User: The target is the C-type lectin domain of phospholipase A2 inhibitor A1 from the snake Bothrops neuwiedi, and the binder is a nanobody.
Target sequence: LKGSFLIVHKARSFGSGSERMYVTNKEIKNFEALRQICEQADGHIPSPQLENQNKAFANVLERHGKEAYLVVGDSANFTNWAAGEPNKAAGACVKADTHGSWHSASCDDNLLVVCE
Starting nanobody, numbered sequentially like the target rather than by an antibody scheme: QVQLVESGGGLVQAGGSLRLSCAASGSIDNFLSMGWYRQAPGKERELVAAITSSGSIKYADSVKGRFTISRDNAKNTVYLQMNSLKPEDTAVYYCNFKRYEYGGWLIGIRSYWGKGTPVTVSS

Predicted structure:
Amino acid sequence: LKGSFLIVHKARSFGSGSERMYVTNKEIKNFEALRQICEQADGHIPSPQLENQNKAFANVLERHGKEAYLVVGDSANFTNWAAGEPNKAAGACVKADTHGSWHSASCDDNLLVVCE
Amino acid sequence: QVQLVESGGGLVQAGGSLRLSCAASGSIDNFLSMGWYRQAPGKERELVAAITSSGSIKYADSVKGRFTISRDNAKNTVYLQMNSLKPEDTAVYYCNFKRYEYGGWLIGIRSYWGKGTPVTVSS
């Protein structure tokens, strides 16, 4: 990632044609702020589509002890929903916990900034 | 809905050139990337080239140095200039548009696809 985004920690998934990199600047922001930050850094909100990608994403979260937003892609066969998820009443956004399990979430929560 | 209109495909001799274009219309806000994928008979659809909202470009290794992607932001149109064409470039070329999608109950990323434009490179 480029621009004013200071990378504090990154994790890389490995695999032929499936490598993804997840980076944080340790900021804590809501969904719309996160979207703008990732775009300015020439990336996007995390969208893990494979188990190894989700594990790399989760490694960043575990390292910082914080949850982060992700978005689900429209063609992904991989998901990692926690029990009882997704839950429409919890919100329109998706977050991962420190173990990489996915939950519906409010888009107004302030979570760890992680970009892909 | 995003509607994509491709043009520029056809039959060309090896070593020749073609220029593909793809115009996007409709709900084109929240743009992430536009680009080209291709699919030859019996093969999986593969990325050829893409350009992101910030202007970053990615190419498949097989086309680097021969193909150039560009975008006209005012017309929401991407172009693929294909030079030094080889028979292995023969495929249906599909335009792809990715955006954040707010219309469902969960926010996500959605791909939109054109109908495809056939390219045949004869030896």
All structures and outcomes here are computed, not measured: each effect on binding reflects how a structure prediction model rates the modelled interface. The first candidate carries S54→R, in CDR2. How does it compare with the starting sequence?

Advisor: It is superior by the score, so R54 is carried forward into the parent sequence. In the starting design, the binder's S54 hydrogen-bonds to the target's D42 and touches little else. R54 still lies against D42, but also reaches E39 and Q40 and hydrogen-bonds to Q40. A likely reason is charge: E39 and D42 are acidic, and arginine is positive and long. Elsewhere, the binder's R110 gains a salt bridge with the target's D74.

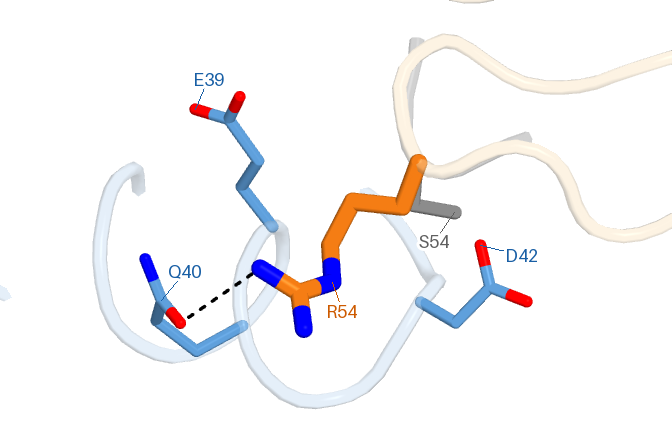
S54→R in close-up, with the old side chain in gray, the new one in orange and the target's E39, Q40 and D42 in blue. In every panel, a dashed line is a polar contact in that particular model; some don't hold up in repeat predictions, and the text doesn't count them.

User: The next candidate adds I109→Y, in CDR3, to that parent. What is the prediction?

Advisor: The mutation is predicted to be strongly damaging, and the parent sequence keeps I109. That isoleucine sits against H44 and V71 of the target, while its backbone pairs with V72 and D74. Y109 is hardly short of contacts: it hydrogen-bonds to H44 and to the backbone of I45, and lies against H44, S47, V71 and G73. What disappears is the backbone pairing with D74 and the salt bridge from the binder's R110 to D74. The contacts don't fully explain so large a drop; perhaps the bulkier aromatic ring is harder to accommodate here.

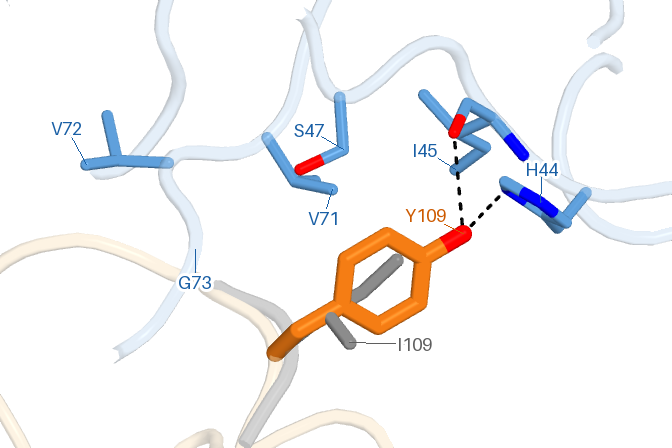
I109→Y in close-up, with the target's H44, I45, S47, V71, V72 and G73.

User: What about L106→P, also in CDR3?

Advisor: It is predicted to be tolerated, scoring about level with the parent sequence, which stays as it was. L106 nestles among W81, P86, A92 and V94 of the target, a largely greasy patch. P106 keeps only V94. Some contacts shift to neighbors: the binder's Y102 now meets F31, and W105 meets A92 and hydrogen-bonds to the backbone of G91, although R110 loses its salt bridge with D74. Proline is at least still nonpolar, which may help it pass here.

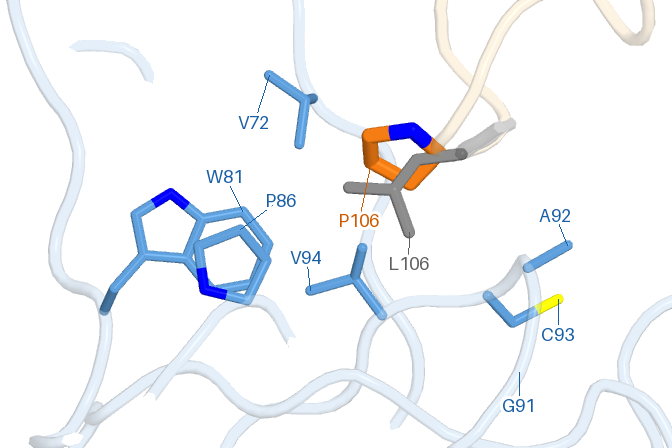
L106→P in close-up, with the target's V72, W81, P86, G91, A92, C93 and V94.

User: The next candidate carries two CDR3 mutations together, Y100→Q + S111→T. Does the pair help or hurt?

Advisor: The predicted effect of the pair is strongly negative, and neither mutation is kept. In the parent, Y100 lies against the target's R35, I45 and V71, and its side chain hydrogen-bonds to the backbone of I45. S111 contributes a hydrogen bond from its own backbone to D74. With both residues changed, the model no longer places them reliably, so there are no new contacts to interpret. Nor can this candidate say which of the two mutations does the harm.

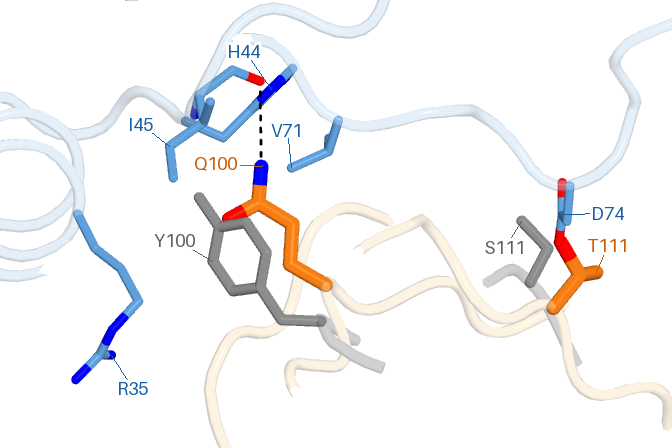
Y100→Q + S111→T in close-up, with the target's R35, H44, I45, V71 and D74.

User: Then take position 100 alone. Y100→F removes just the hydroxyl group and leaves the aromatic ring. What happens?

Advisor: Predicted affinity decreases sharply, so Y100 stays. The modelled position of F100 is too uncertain to yield contacts, which means the comparison rests on what the tyrosine does: it packs against R35, I45 and V71 and hydrogen-bonds to the backbone of I45. Phenylalanine could still offer a ring but cannot make that side-chain hydrogen bond. The inference is that the hydroxyl matters a great deal, and that a ring alone does not replace it.

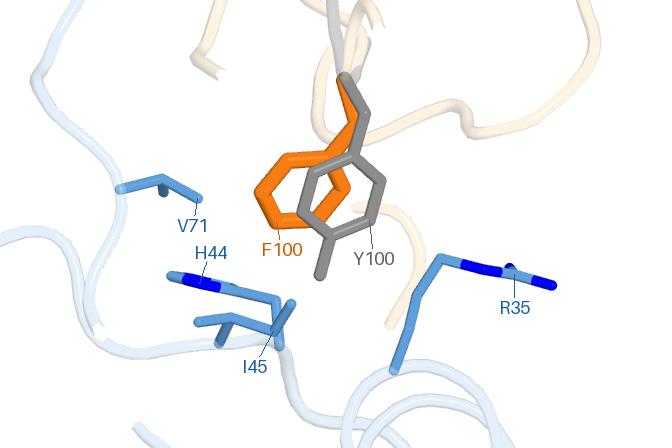
Y100→F in close-up, with the target's R35, H44, I45 and V71.

User: Moving along the loop, how does I107→T score?

Advisor: It is inferior by the score, and I107 remains in the parent sequence. I107 rests on the target's F31, and its backbone pairs with that of A92. T107 keeps both features and even adds contact with C93 and a backbone pairing with V72. The cost shows up next door, where the binder's L106 lets go of A92 and V94. One plausible reason is that threonine is more polar than isoleucine and so less suited to this nonpolar surface.

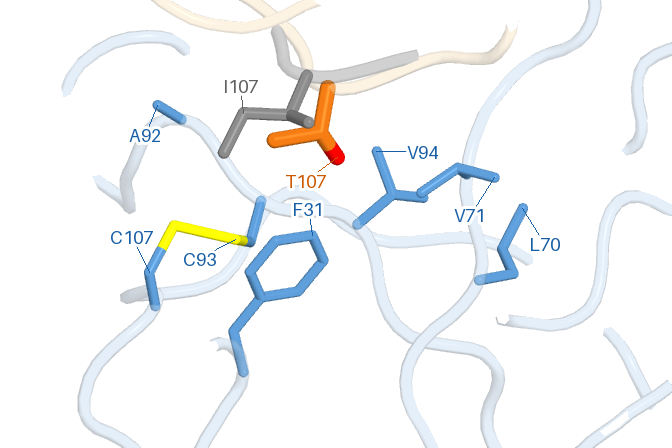
I107→T in close-up, with the target's F31, L70, V71, A92, C93, V94 and C107.

User: Back to position 100, with a small polar residue: Y100→T?

Advisor: This one is predicted to be very harmful, and the parent sequence is unchanged. The tyrosine's contacts with R35, I45 and V71 have no dependable replacement, since the model cannot settle where T100 goes. Threonine does have a hydroxyl, but it is much smaller than tyrosine and has no ring. That suggests a hydroxyl without the aromatic bulk is not enough either.

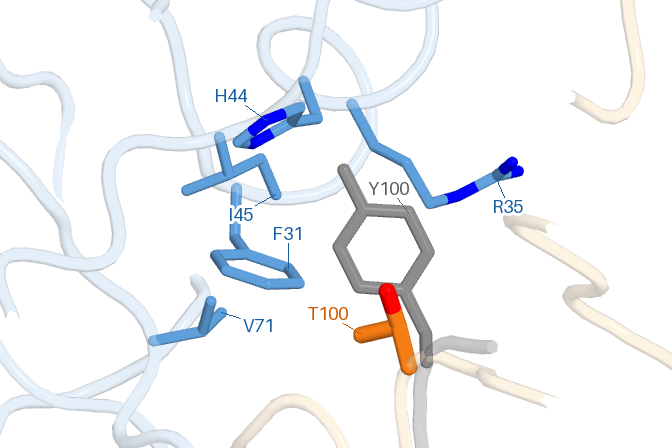
Y100→T in close-up, with the target's F31, R35, H44, I45 and V71.

User: And Y100→H, which has a ring that can also hydrogen-bond?

Advisor: Again the predicted effect is negative and large, so Y100 is retained. Histidine is aromatic and polar, yet its ring is smaller than tyrosine's and has no hydroxyl at the far end. The prediction gives no trustworthy placement for H100, so whether it approaches I45 at all is unknown. The cautious reading is that this ring is not an adequate stand-in for tyrosine's.

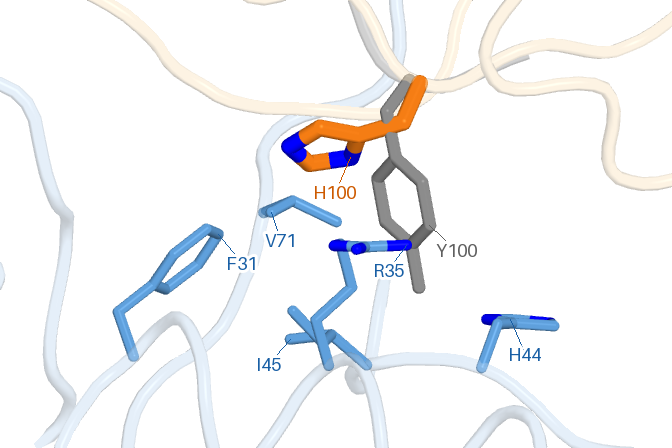
Y100→H, with the variant laid onto the earlier design's pose, alongside the target's F31, R35, H44, I45 and V71.

User: What does L106→S do?

Advisor: It is predicted to be damaging, though less severely than the changes at position 100, and L106 stays. The leucine fills space against W81, P86, A92 and V94. S106 only grazes V72, A92 and V94, and the binder's R110 also loses its salt bridge with D74. Serine is small and polar, so it probably leaves this greasy patch poorly covered.

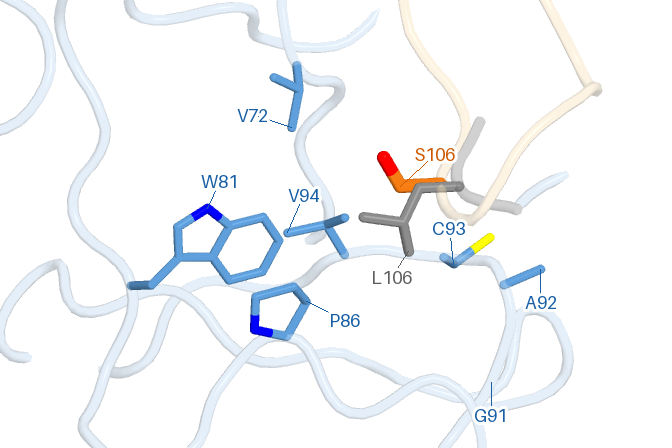
L106→S in close-up, with the target's V72, W81, P86, G91, A92, C93 and V94.

User: One more at position 100: Y100→I, a nonpolar side chain without a ring?

Advisor: Predicted affinity falls steeply, and the parent sequence still has Y100. Isoleucine could in principle suit the nonpolar side chains of I45 and V71, but it cannot form the tyrosine's hydrogen bond to the backbone of I45. Here too the new residue has no reliable modelled position. Greasiness by itself seems insufficient at this site.

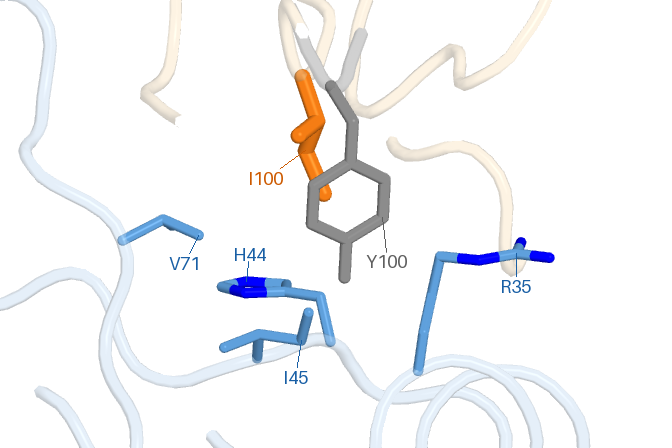
Y100→I in close-up, with the target's R35, H44, I45 and V71.

User: How about a charged residue at position 106, L106→E?

Advisor: It scores as inferior, and L106 is kept. E106 still lies against V72 and V94 but gives up the leucine's contacts with W81, P86 and A92. There are gains nearby, with the binder's I107 pairing with the backbone of V72 and S111 hydrogen-bonding to D74. Against that, R110 loses both its packing and its salt bridge with D74. A negative charge is likely a poor match for a mostly nonpolar patch.

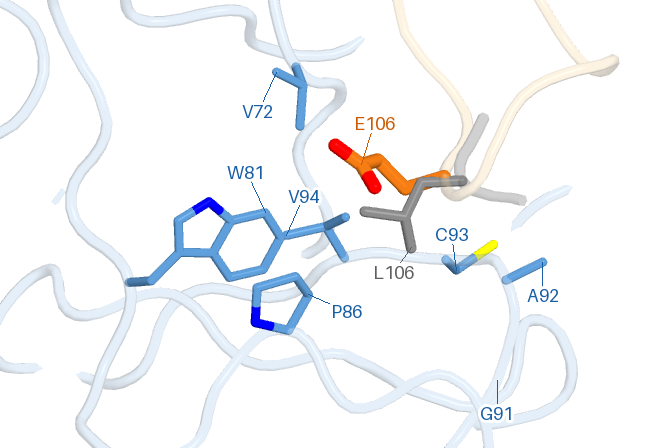
L106→E in close-up, with the target's V72, W81, P86, G91, A92, C93 and V94.

User: Next is a double candidate spanning CDR2 and CDR3, R54→Y + I109→E. What is its outcome?

Advisor: The combination is predicted to be severely damaging, so R54 and I109 both stay. R54 had lain along E39, Q40 and D42 with a hydrogen bond to Q40, while I109 had covered H44 and V71 and paired with the backbone of V72 and D74. Neither replacement is positioned with confidence. Losing a positive charge beside acidic residues and putting a negative one on a partly nonpolar site could each hurt, but the two effects cannot be separated.

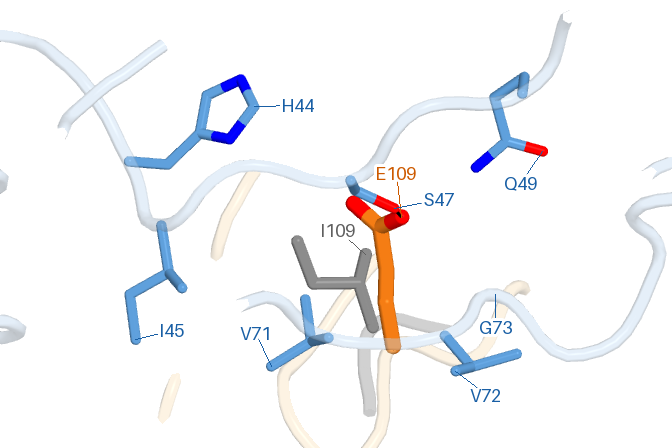
The I109→E part of the double candidate in close-up, with the target's H44, I45, S47, Q49, V71, V72 and G73.

User: What if position 109 stays aliphatic, with I109→L?

Advisor: It is predicted to be advantageous, and L109 joins the parent sequence alongside R54. The contacts do not explain why. The backbone pairing with V72 survives, but the steady packing on H44 and V71 and the pairing with D74 are no longer seen, and in CDR2 both T52 and R54 loosen their hold on D42. All that can safely be said is that a nonpolar side chain of similar size is accepted.

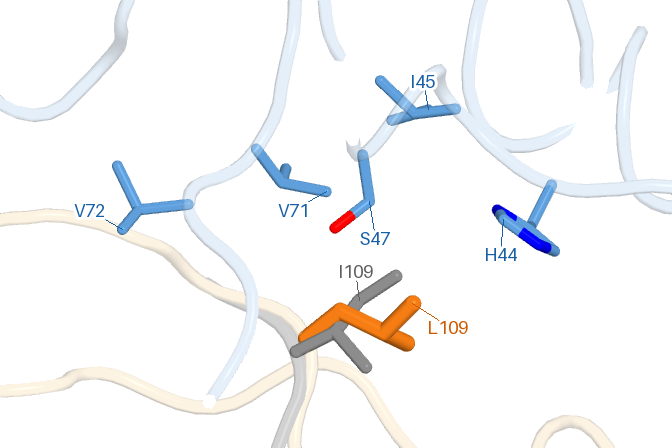
I109→L in close-up, with the target's H44, I45, S47, V71 and V72.

User: Another pair, L32→I in CDR1 + G103→I in CDR3. How does it fare against the new parent?

Advisor: It is superior by the score, and both mutations are carried forward. L32 had brushed the target's H44, whereas I32 packs against it. G103 had no lasting contact with the target; I103 now covers V72 and D74. The binder's T52 regains its hydrogen bond to D42, L106 reaches V72 and I107 packs on A92. The added nonpolar surface at 103 may contribute, but the mutations were only scored together, so the credit is shared.

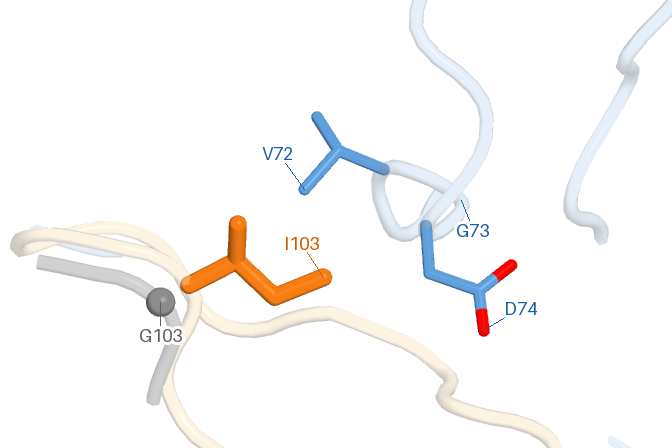
The G103→I part of the pair in close-up, with the target's V72, G73 and D74.

User: Does a positive charge work at position 109, with L109→R?

Advisor: No, it is predicted to be harmful, and L109 stays. In this parent, L109 packs on H44, S47 and V71. R109 keeps S47 and the backbone pairing with V72, and gains one with D74, but loses H44 and V71. It also comes close to the target's R20, so repulsion between like charges is a reasonable explanation.

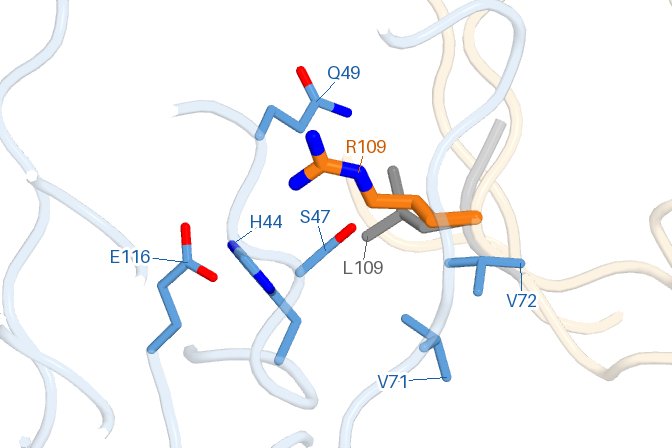
L109→R in close-up, with the target's H44, S47, Q49, V71, V72 and E116.

User: W105→G strips a large side chain from CDR3. What is the effect?

Advisor: It is predicted to be harmless, with a score close to the parent's, and W105 is retained. The tryptophan packs on P86 and K88; G105 makes only slight contact with A92. Other binder residues pick up interactions: R54 hydrogen-bonds to the backbone of E39, the backbone of G104 bonds to K88, and L106 touches K88, though I103 loses V72. These gains may offset the missing ring.

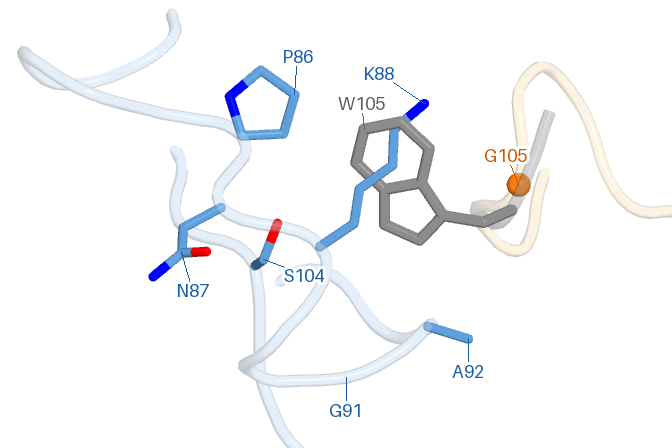
W105→G in close-up, with the target's P86, N87, K88, G91, A92 and S104.

User: And Y102→D?

Advisor: The score barely moves, so the mutation is predicted to be tolerated but is not adopted. Y102 hydrogen-bonded to the target's E32 and R35 in the starting design, but in the current parent it merely skims A92. D102 makes no lasting contact. With so little to lose at this position, a neutral result is unsurprising.

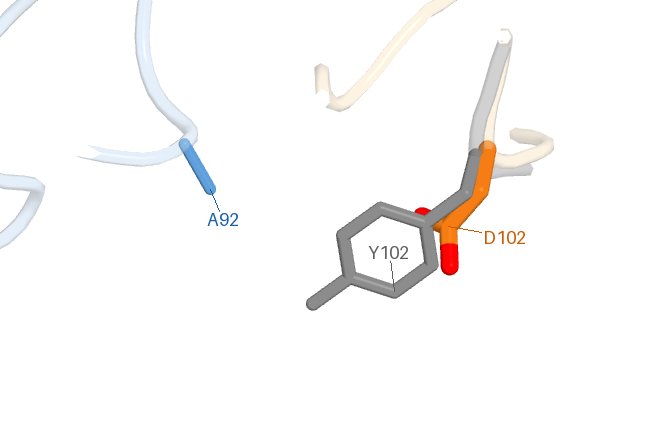
Y102→D in close-up, with the target's A92.

User: Which design ends up best, and what does this target want from a binder?

Advisor: The best is the last parent sequence, carrying L32→I, S54→R, G103→I and I109→L. It is predicted to be far superior to the starting design.
Final sequence: QVQLVESGGGLVQAGGSLRLSCAASGSIDNFISMGWYRQAPGKERELVAAITSRGSIKYADSVKGRFTISRDNAKNTVYLQMNSLKPEDTAVYYCNFKRYEYIGWLIGLRSYWGKGTPVTVSS

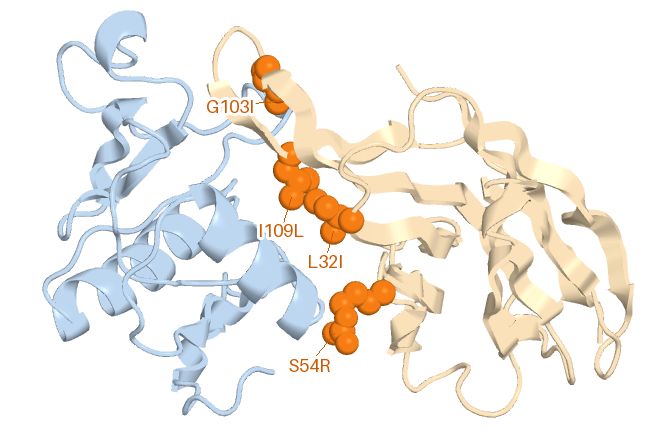
The whole final complex, with the target in pale blue, the binder in pale orange and the changed side chains as orange spheres.

The predictions favor keeping a tyrosine at 100 above all. F, T, H and I each fail there alone, and Q fails alongside S111→T. The tyrosine appears to be needed for its ring and hydroxyl together, set against R35, I45 and V71.

Around W81, P86, A92 and V94, they favor a nonpolar residue at 106: leucine is kept, proline is tolerated, and serine and glutamate are worse. Isoleucine likewise beats threonine at 107, beside F31 and A92. Position 109 favors a mid-sized aliphatic, with leucine ahead of isoleucine; tyrosine and arginine are worse, and glutamate was seen only in a failing pair.

In CDR2, an arginine at 54 suits the acidic E39 and D42. Isoleucines at 32 and 103 help as a pair, with their separate shares unknown. Positions 102 and 105 look more forgiving, at least to the single change scored at each.

What to avoid, then, is replacing Y100, placing polar or charged side chains at 106, and putting a positive charge at 109, near the target's R20.